# Designing a minibinder for a bacterial CoA pyrophosphatase

Target, CoA pyrophosphatase: MTEQQLATALANHKYQPLFFPGGVRAAVLCPLFIHEDEAHLLLIKRSQELRHHKGEISFPGGVKDGHDNSLLDTCLRETEEEVGIRSEDITIIGRLDEVNTTTGFLVSPFLGLIPHPYPFQLNSGEVEHLITVPIAKFAETSCQYEFYYFNGRRLIPLIAYRIDNQIIWGATARVIEKLVAMLRKCQLLTGAA

Starting binder, 63 residues: MKRYTKEELENMTEEEAEKLIKEVEEYNANHTEEEVLAYGLEYVPGIDGIGLADKRPSLKDLQ

Predicted structure:
Amino acid sequence: MTEQQLATALANHKYQPLFFPGGVRAAVLCPLFIHEDEAHLLLIKRSQELRHHKGEISFPGGVKDGHDNSLLDTCLRETEEEVGIRSEDITIIGRLDEVNTTTGFLVSPFLGLIPHPYPFQLNSGEVEHLITVPIAKFAETSCQYEFYYFNGRRLIPLIAYRIDNQIIWGATARVIEKLVAMLRKCQLLTGAA
Amino acid sequence: MKRYTKEELENMTEEEAEKLIKEVEEYNANHTEEEVLAYGLEYVPGIDGIGLADKRPSLKDLQ
């Protein structure tokens, strides 16, 4: 897979907004790079010192604030603050379907190509470390994790992935699911095992 | 241990689900990772959730 193939696939993707009234607007960057003809996804392990989402695996990003002119501005600002990727070094190639969180956020995912290697500057108050995964791993059944959330009344099946001894769930897992599905639809990934 | 189908888990009453989650949490707290794999259900701390433990990928599978 090449950067041009990926960008072309995303340019033809019509992302689906999500109707979630009262949701707090947030944006994330899905940082991508091509290495040895494979697309890789950059994720962060959130700091154990955070009040919310401590130790979770997520994309760089955050809540839209009053200084942001757009959700794109939000995702670029938060990415630079968290992992030190300068906005001019990111090539935005498209958007994925919006997802909501159990905590009331409406998340707009943006896909961005980043240079590889890159001199990241991690904000240790936000980020413990980086995780890089070939996207094709998320298409493998061995990575897919059957997970059920108890909402106080019912067990609800949620999409999840297990990478090493860590579980990727929630909005992060749903964004990854959308990315994998889009790449399969464009014939840029092989099928699951 | 009883293997639950997706339909069984999704159709549990509130009482059944609460009981299952407490059983899974207690088992996980008192047993090794290998015993939890054999048990087949794991508790996910920080949220009220359970996962099927027998689907763990290895580091080799992630490379």

All structures and effects here come from computation rather than experiment.

## Step 1

Q: True or false: the binder replacements Leu9 to Ile, Met12 to Leu, Ile50 to Lys and Pro57 to Lys strengthen binding.

A: False; predicted binding falls sharply, and the starting design remains the baseline. There, helical Leu9 rests on target Tyr148 and Leu155, while Ile50 pairs backbones with Tyr148. The variant cannot be placed reliably, leaving the cause open.

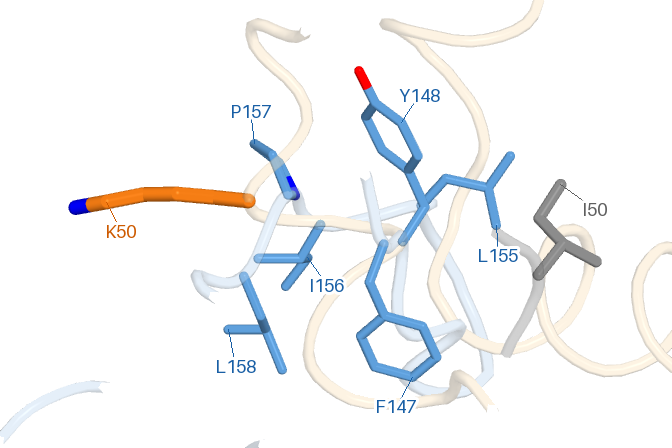
Ile50 to Lys on the earlier pose near target Tyr148 and Leu155, with the old side chain gray, the new orange and target residues blue. Each close-up shows one of several predicted models, with close polar atoms joined by dashes; some don't hold up in repeat predictions, and the text doesn't count them.

## Step 2

Q: How do Pro57 to Val and Leu59 to Asn affect complex formation?

A: It is predicted to be about the same, so the baseline stays. Loop position 57 loosens its contact with target Ser142, and neither residue at 59 touches the target consistently. This tail seems to contribute little.

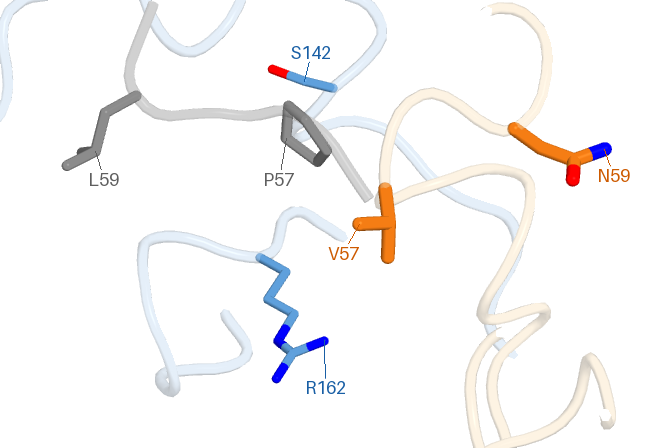
Pro57 to Val and Leu59 to Asn, old binder overlaid on the new pose, with target Ser142 and Arg162.

## Step 3

Q: What happens to binding with Lys6 to Glu and Ala17 to Gly?

A: It is predicted to weaken, with no dependable pose, and both are dropped. Glycine removes the methyl group that meets target Phe150 and Leu155 and may loosen the second helix. Glu6 might also repel target Glu146.

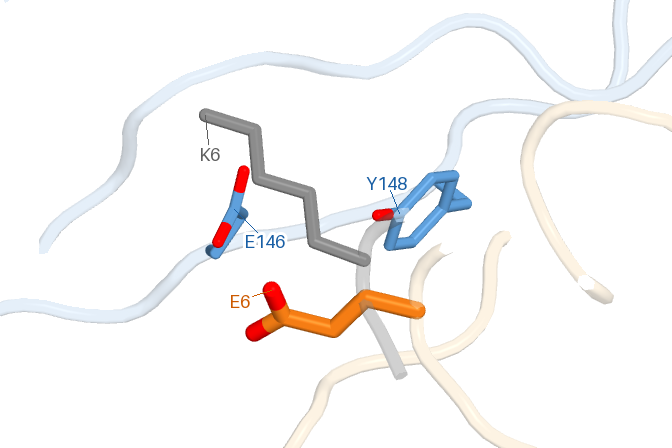
Lys6 to Glu, with target Glu146 and Tyr148.

## Step 4

Q: Are Leu9 to Met and Met12 to Ser worth making?

A: Not for binding; little change is expected, and the baseline stands. Met9 covers target Tyr148 and Leu155 as leucine does, suggesting that either hydrophobic chain fits. Position 12 only grazes the target before and after.

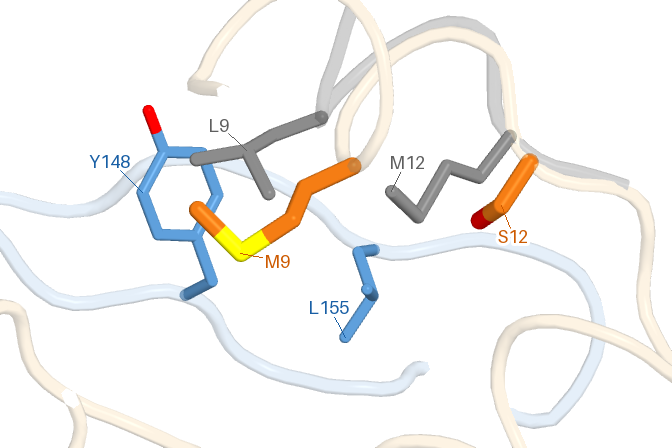
Leu9 to Met and Met12 to Ser, with target Tyr148 and Leu155.

## Step 5

Q: Do Leu9 to Gly, Ile47 to Tyr, Leu59 to Phe and Gln63 to His hurt binding?

A: Yes, badly, by prediction, and none is kept. Gly9 has no side chain to cover target Tyr148 and Leu155, and Tyr47 changes a loop residue lying against target Phe147 and Trp169. With the pose uncertain, neither can be singled out.

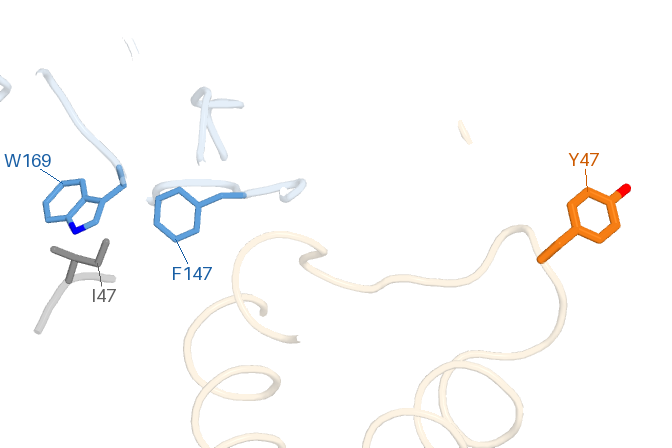
Ile47 to Tyr on the earlier pose, with target Phe147 and Trp169.

## Step 6

Q: True or false: Val44 to Thr with Pro57 to Leu strengthens binding.

A: False; a large loss is predicted, no convincing pose emerges, and the baseline holds. Since position 57 tolerates valine, suspicion falls on Thr44, which puts a hydroxyl on the strand where a methyl suits the ring of target Phe147.

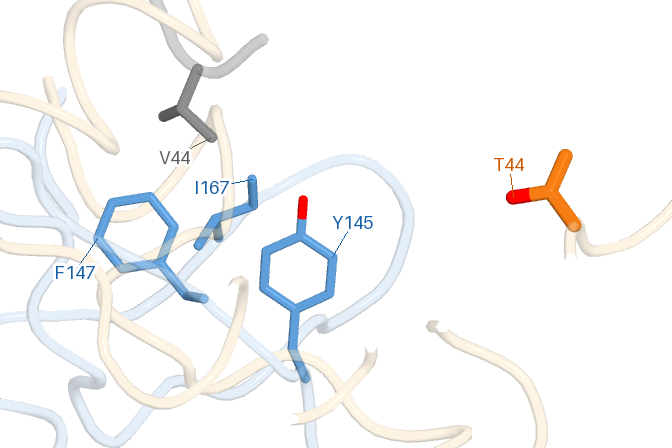
Val44 to Thr on the earlier pose, with target Tyr145, Phe147 and Ile167.

## Step 7

Q: How do Leu52 to Ile and Asp54 to Val affect complex formation?

A: It is predicted to be favoured, and this becomes the baseline. The binder's second strand slides two residues: positions 50, 52 and 54 now pair backbones with target Phe150, Tyr148 and Glu146, replacing 48, 50 and 52. Val54 also packs against the latter two, and binder Arg56 gains a salt bridge to Glu146, though Glu42 leaves target Tyr145. Both new side chains are beta-branched, which favours strands, and removing aspartate may avoid repulsion from Glu146.

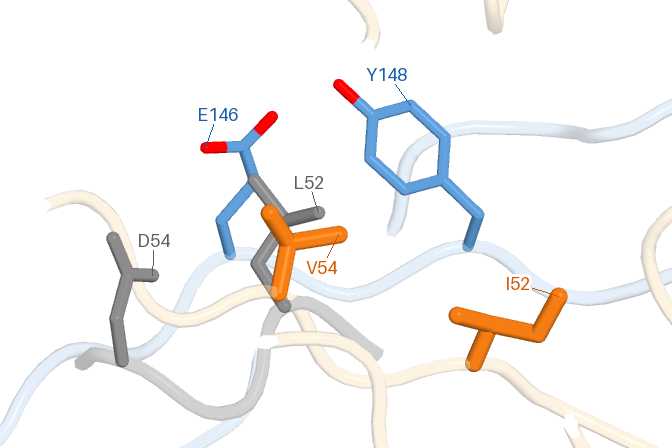
Leu52 to Ile and Asp54 to Val, old binder overlaid on the new pose, with target Glu146 and Tyr148.

## Step 8

Q: What happens to binding with Gly51 to Ser and Ile52 to Ala?

A: It gets much weaker in the model, with no trustworthy pose, so both are discarded. Ser51 may crowd target Phe147 to Tyr149, which glycine just brushes. Alanine may support the strand's pairing with Tyr148 less well than isoleucine.

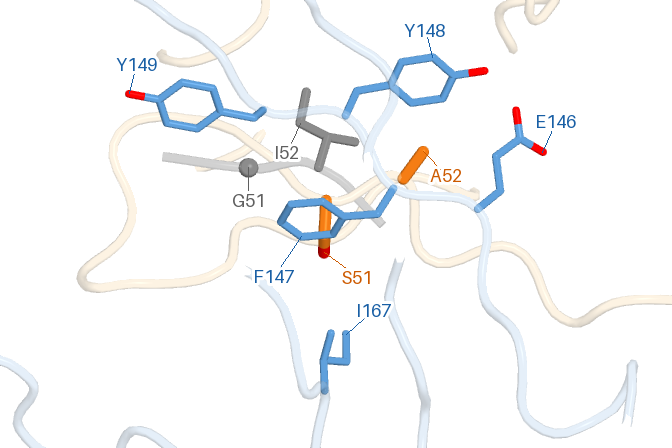
Gly51 to Ser and Ile52 to Ala on the earlier pose, with target Glu146 through Tyr149.

## Step 9

Q: Are Lys6 to Leu, Glu42 to Asp, Ala53 to Arg and Arg56 to Gly worth making?

A: Probably not; predicted binding drops steeply, the pose is unresolved, and the baseline stays. Gly56 cannot form a salt bridge with target Glu146, and the shorter Asp42 may miss target Arg162. Arg53 adds bulk and charge where alanine meets target Tyr145.

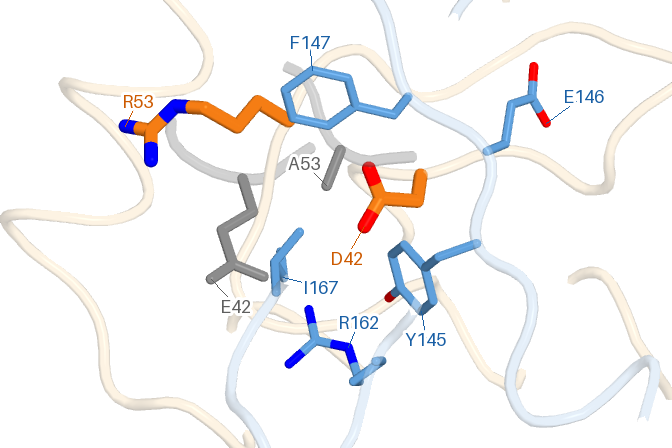
Ala53 to Arg and Glu42 to Asp on the earlier pose, with target Tyr145 and Arg162.

## Step 10

Q: Do Pro45 to Ala and Ile50 to Val hurt binding?

A: No, they are predicted to help, and both join the baseline. Val50 keeps the backbone bond to target Phe150 and now packs against it too, while binder Ile21 regains target Leu155. Ala45 only skims target Glu56 and Trp169, but removing proline may relax the first strand.

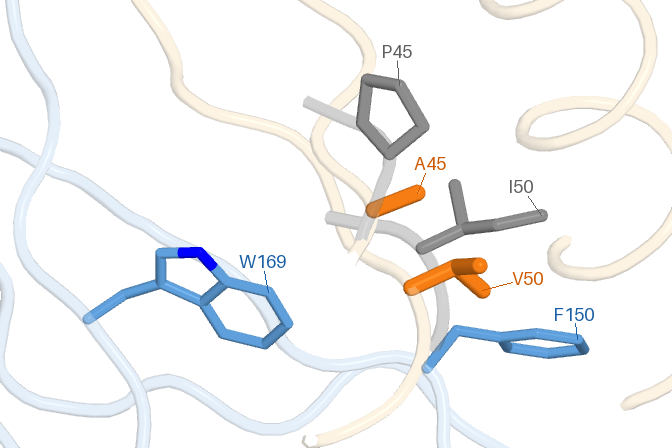
Ile50 to Val and Pro45 to Ala, with target Phe150 and Trp169.

## Step 11

Q: True or false: Glu14 to Asp with Gly49 to Phe strengthens binding.

A: False; predicted binding is far weaker, the placement is unreliable, and neither is kept. Gly49 lies close to target Thr103, Tyr149 and Trp169, where a ring may not fit. Asp14 also shortens the side chain forming a salt bridge with target Arg153.

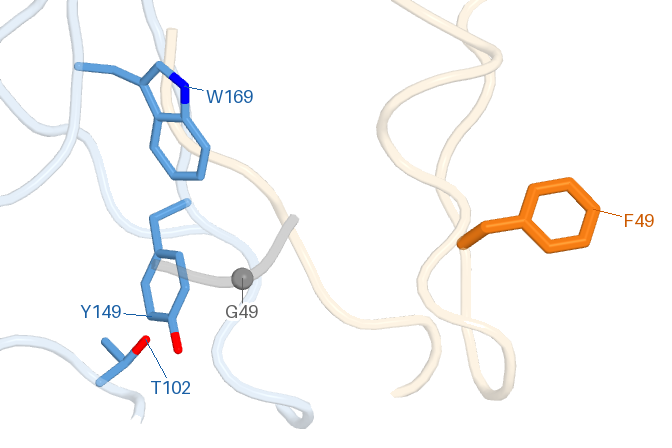
Gly49 to Phe on the earlier pose, with target Thr102, Tyr149 and Trp169.

## Step 12

Q: How do Glu10 to Leu, Ile47 to Pro, Val54 to Leu and Arg56 to Ser affect complex formation?

A: It is predicted to be disfavoured, so the baseline holds. Ile47 by now touches target His53, Glu56 and Phe105, with backbone bonds to Glu56 and Thr103; proline, lacking an amide hydrogen, retains only His53. Ser56 trades the salt bridge for bonds to target Gln144. These losses plausibly outweigh Leu10's added contact with target Tyr148.

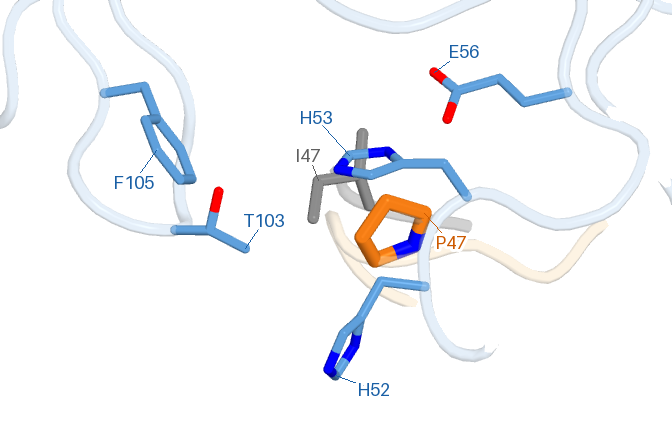
Ile47 to Pro, with target His53, Glu56, Thr103 and Phe105.

## Step 13

Q: What happens to binding with Ala17 to Glu, Ile21 to Val, Gly46 to Gln and Lys55 to Met?

A: It is predicted to fall a long way, without a credible pose, and the baseline stays. Ala17 and Ile21 cover target Phe150 and Leu155, so a charge and a shorter chain may both suit that hydrophobic patch poorly. Gln46 could also crowd target Trp169.

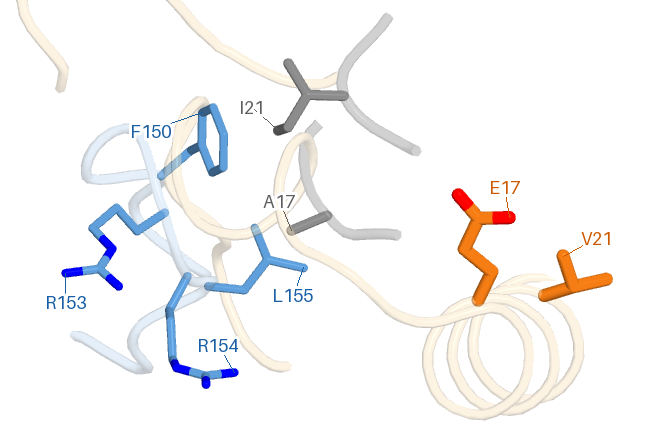
Ala17 to Glu and Ile21 to Val on the earlier pose, with target Phe150 and Leu155.

## Step 14

Q: Are Glu10 to Leu and Gly46 to Ala worth making?

A: Probably not; binding is predicted to fall, and the pair is dropped. Both add contact, Leu10 with target Tyr148 and Ala46 with target Glu56 and Trp169. Yet binder Asp48 loses Trp169, and Ile21 loses target Leu155. The new methyl at 46 may displace its neighbours.

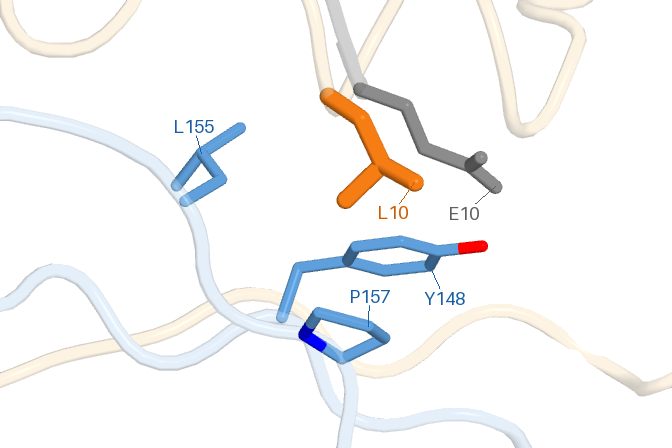
Glu10 to Leu, with target Tyr148, Leu155 and Pro157.

## Step 15

Q: Do Leu9 to Met, Glu10 to Asp, Gly46 to Ala and Gly49 to Met hurt binding?

A: Yes, severely, in the prediction; the pose is doubtful and the baseline stands. Met9 is tolerated in step 4, so filling both glycine positions beside target Trp169 is a likelier cause, though Asp10, by target Pro157, may contribute.

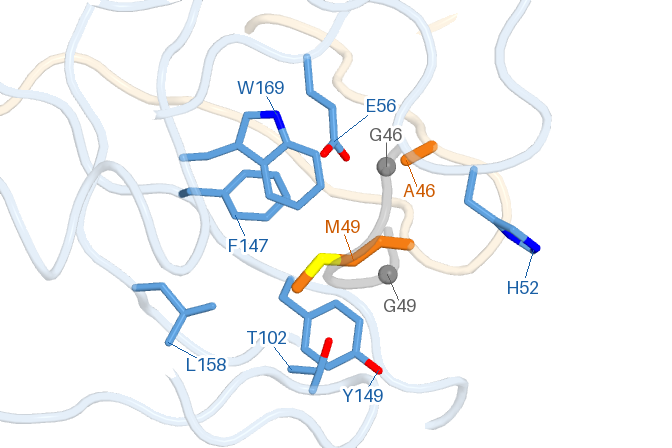
Gly49 to Met and Gly46 to Ala, with target Glu56, Tyr149 and Trp169.

## Step 16

Q: True or false: Glu10 to Leu, Glu14 to Ala, Ile21 to Leu and Ile47 to Tyr strengthen binding.

A: True, predicted binding improves, and all four enter the baseline. Leu10 spans target Tyr148 and Pro157, Ala14 swaps a salt bridge with target Arg153 for a backbone bond, and Leu21 keeps target Phe150. Tyr47's ring lies against target His52, His53 and Thr103, and binder Lys6 gains a salt bridge to target Glu146. No single replacement earns the credit: Leu10 and Tyr47 also appear in losing combinations.

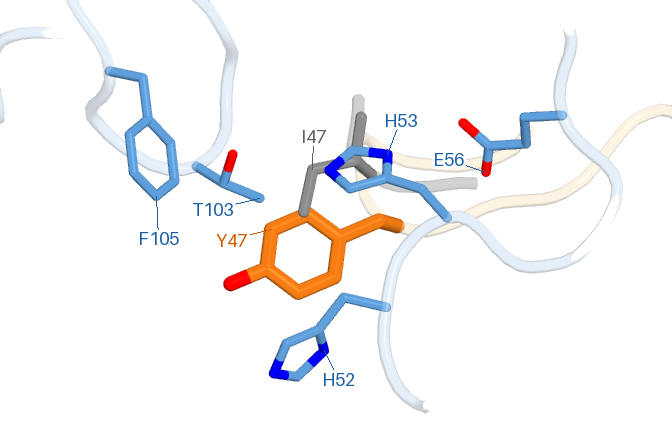
Ile47 to Tyr, with target His52, His53, Glu56 and Thr103.

## Step 17

Q: How do Ala17 to Leu, Val54 to Ile, Lys55 to Arg and Arg56 to Pro affect complex formation?

A: It is predicted to be strongly disfavoured, and none is kept. Pro56 loses the backbone bond to target Gln144, and Arg55 brings positive charge near target Arg162. Leu17 adds contact with target Arg154, but may push its helix away, since binder Ala14 loses its bond to target Arg153.

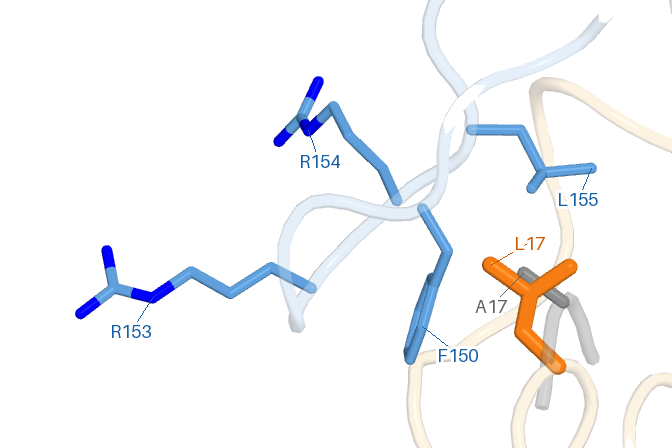
Ala17 to Leu, with target Phe150, Arg153, Arg154 and Leu155.

## Step 18

Q: What happens to binding with Tyr47 to Glu, Val50 to Glu, Gly51 to Phe and Arg56 to Pro?

A: It is predicted to weaken greatly, leaving the baseline unchanged. Glu47 hydrogen-bonds to target His52 and His53 but gives up the ring's packing, and Pro56 again loses target Gln144. Glu50 keeps its backbone pairing. Phe51 gains contacts including target Phe147 and Trp169, yet binder Val44 loses target Ile167, perhaps through crowding.

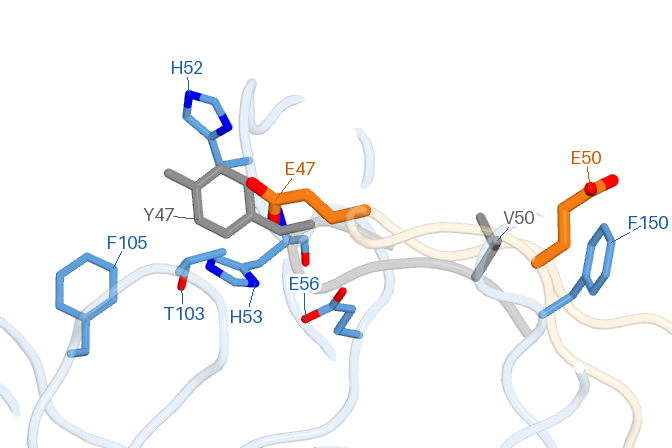
Tyr47 to Glu and Val50 to Glu, with target His52, His53 and Phe150.

## What the target wants

The best design comes from step 16, with a confidently modelled interface and far better predicted binding than the start: MKRYTKEELLNMTAEEAEKLLKEVEEYNANHTEEEVLAYGLEYVAGYDGVGIAVKRPSLKDLQ

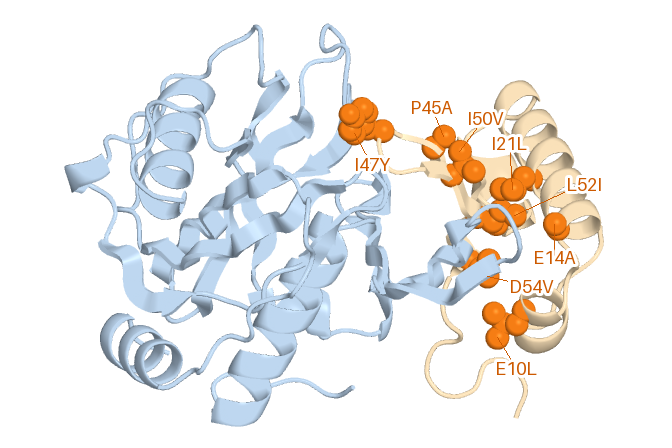
The final complex, target pale blue and binder pale orange, with side chains changed from the start as orange spheres.

The predictions favour a binder strand whose positions 50, 52, 54 and 56 pair backbones with target Phe150, Tyr148, Glu146 and Gln144, with valine or isoleucine at the first three. On the helices, they favour leucines at 9, 10 and 21 and small alanines at 14 and 17, covering the target surface from Tyr148 to Pro157.

Hydrophobic Val44 suits target Phe147, Ile167 and Trp169, and Tyr47 suits target His52 and His53 in this setting. Binder Lys6 and Glu42 complement the charges of target Glu146 and Arg162.

Although these lessons come from combined replacements, the predictions argue against replacing the glycines at 46, 49 and 51, putting proline at 47 or 56, and placing charge or bulk at 17.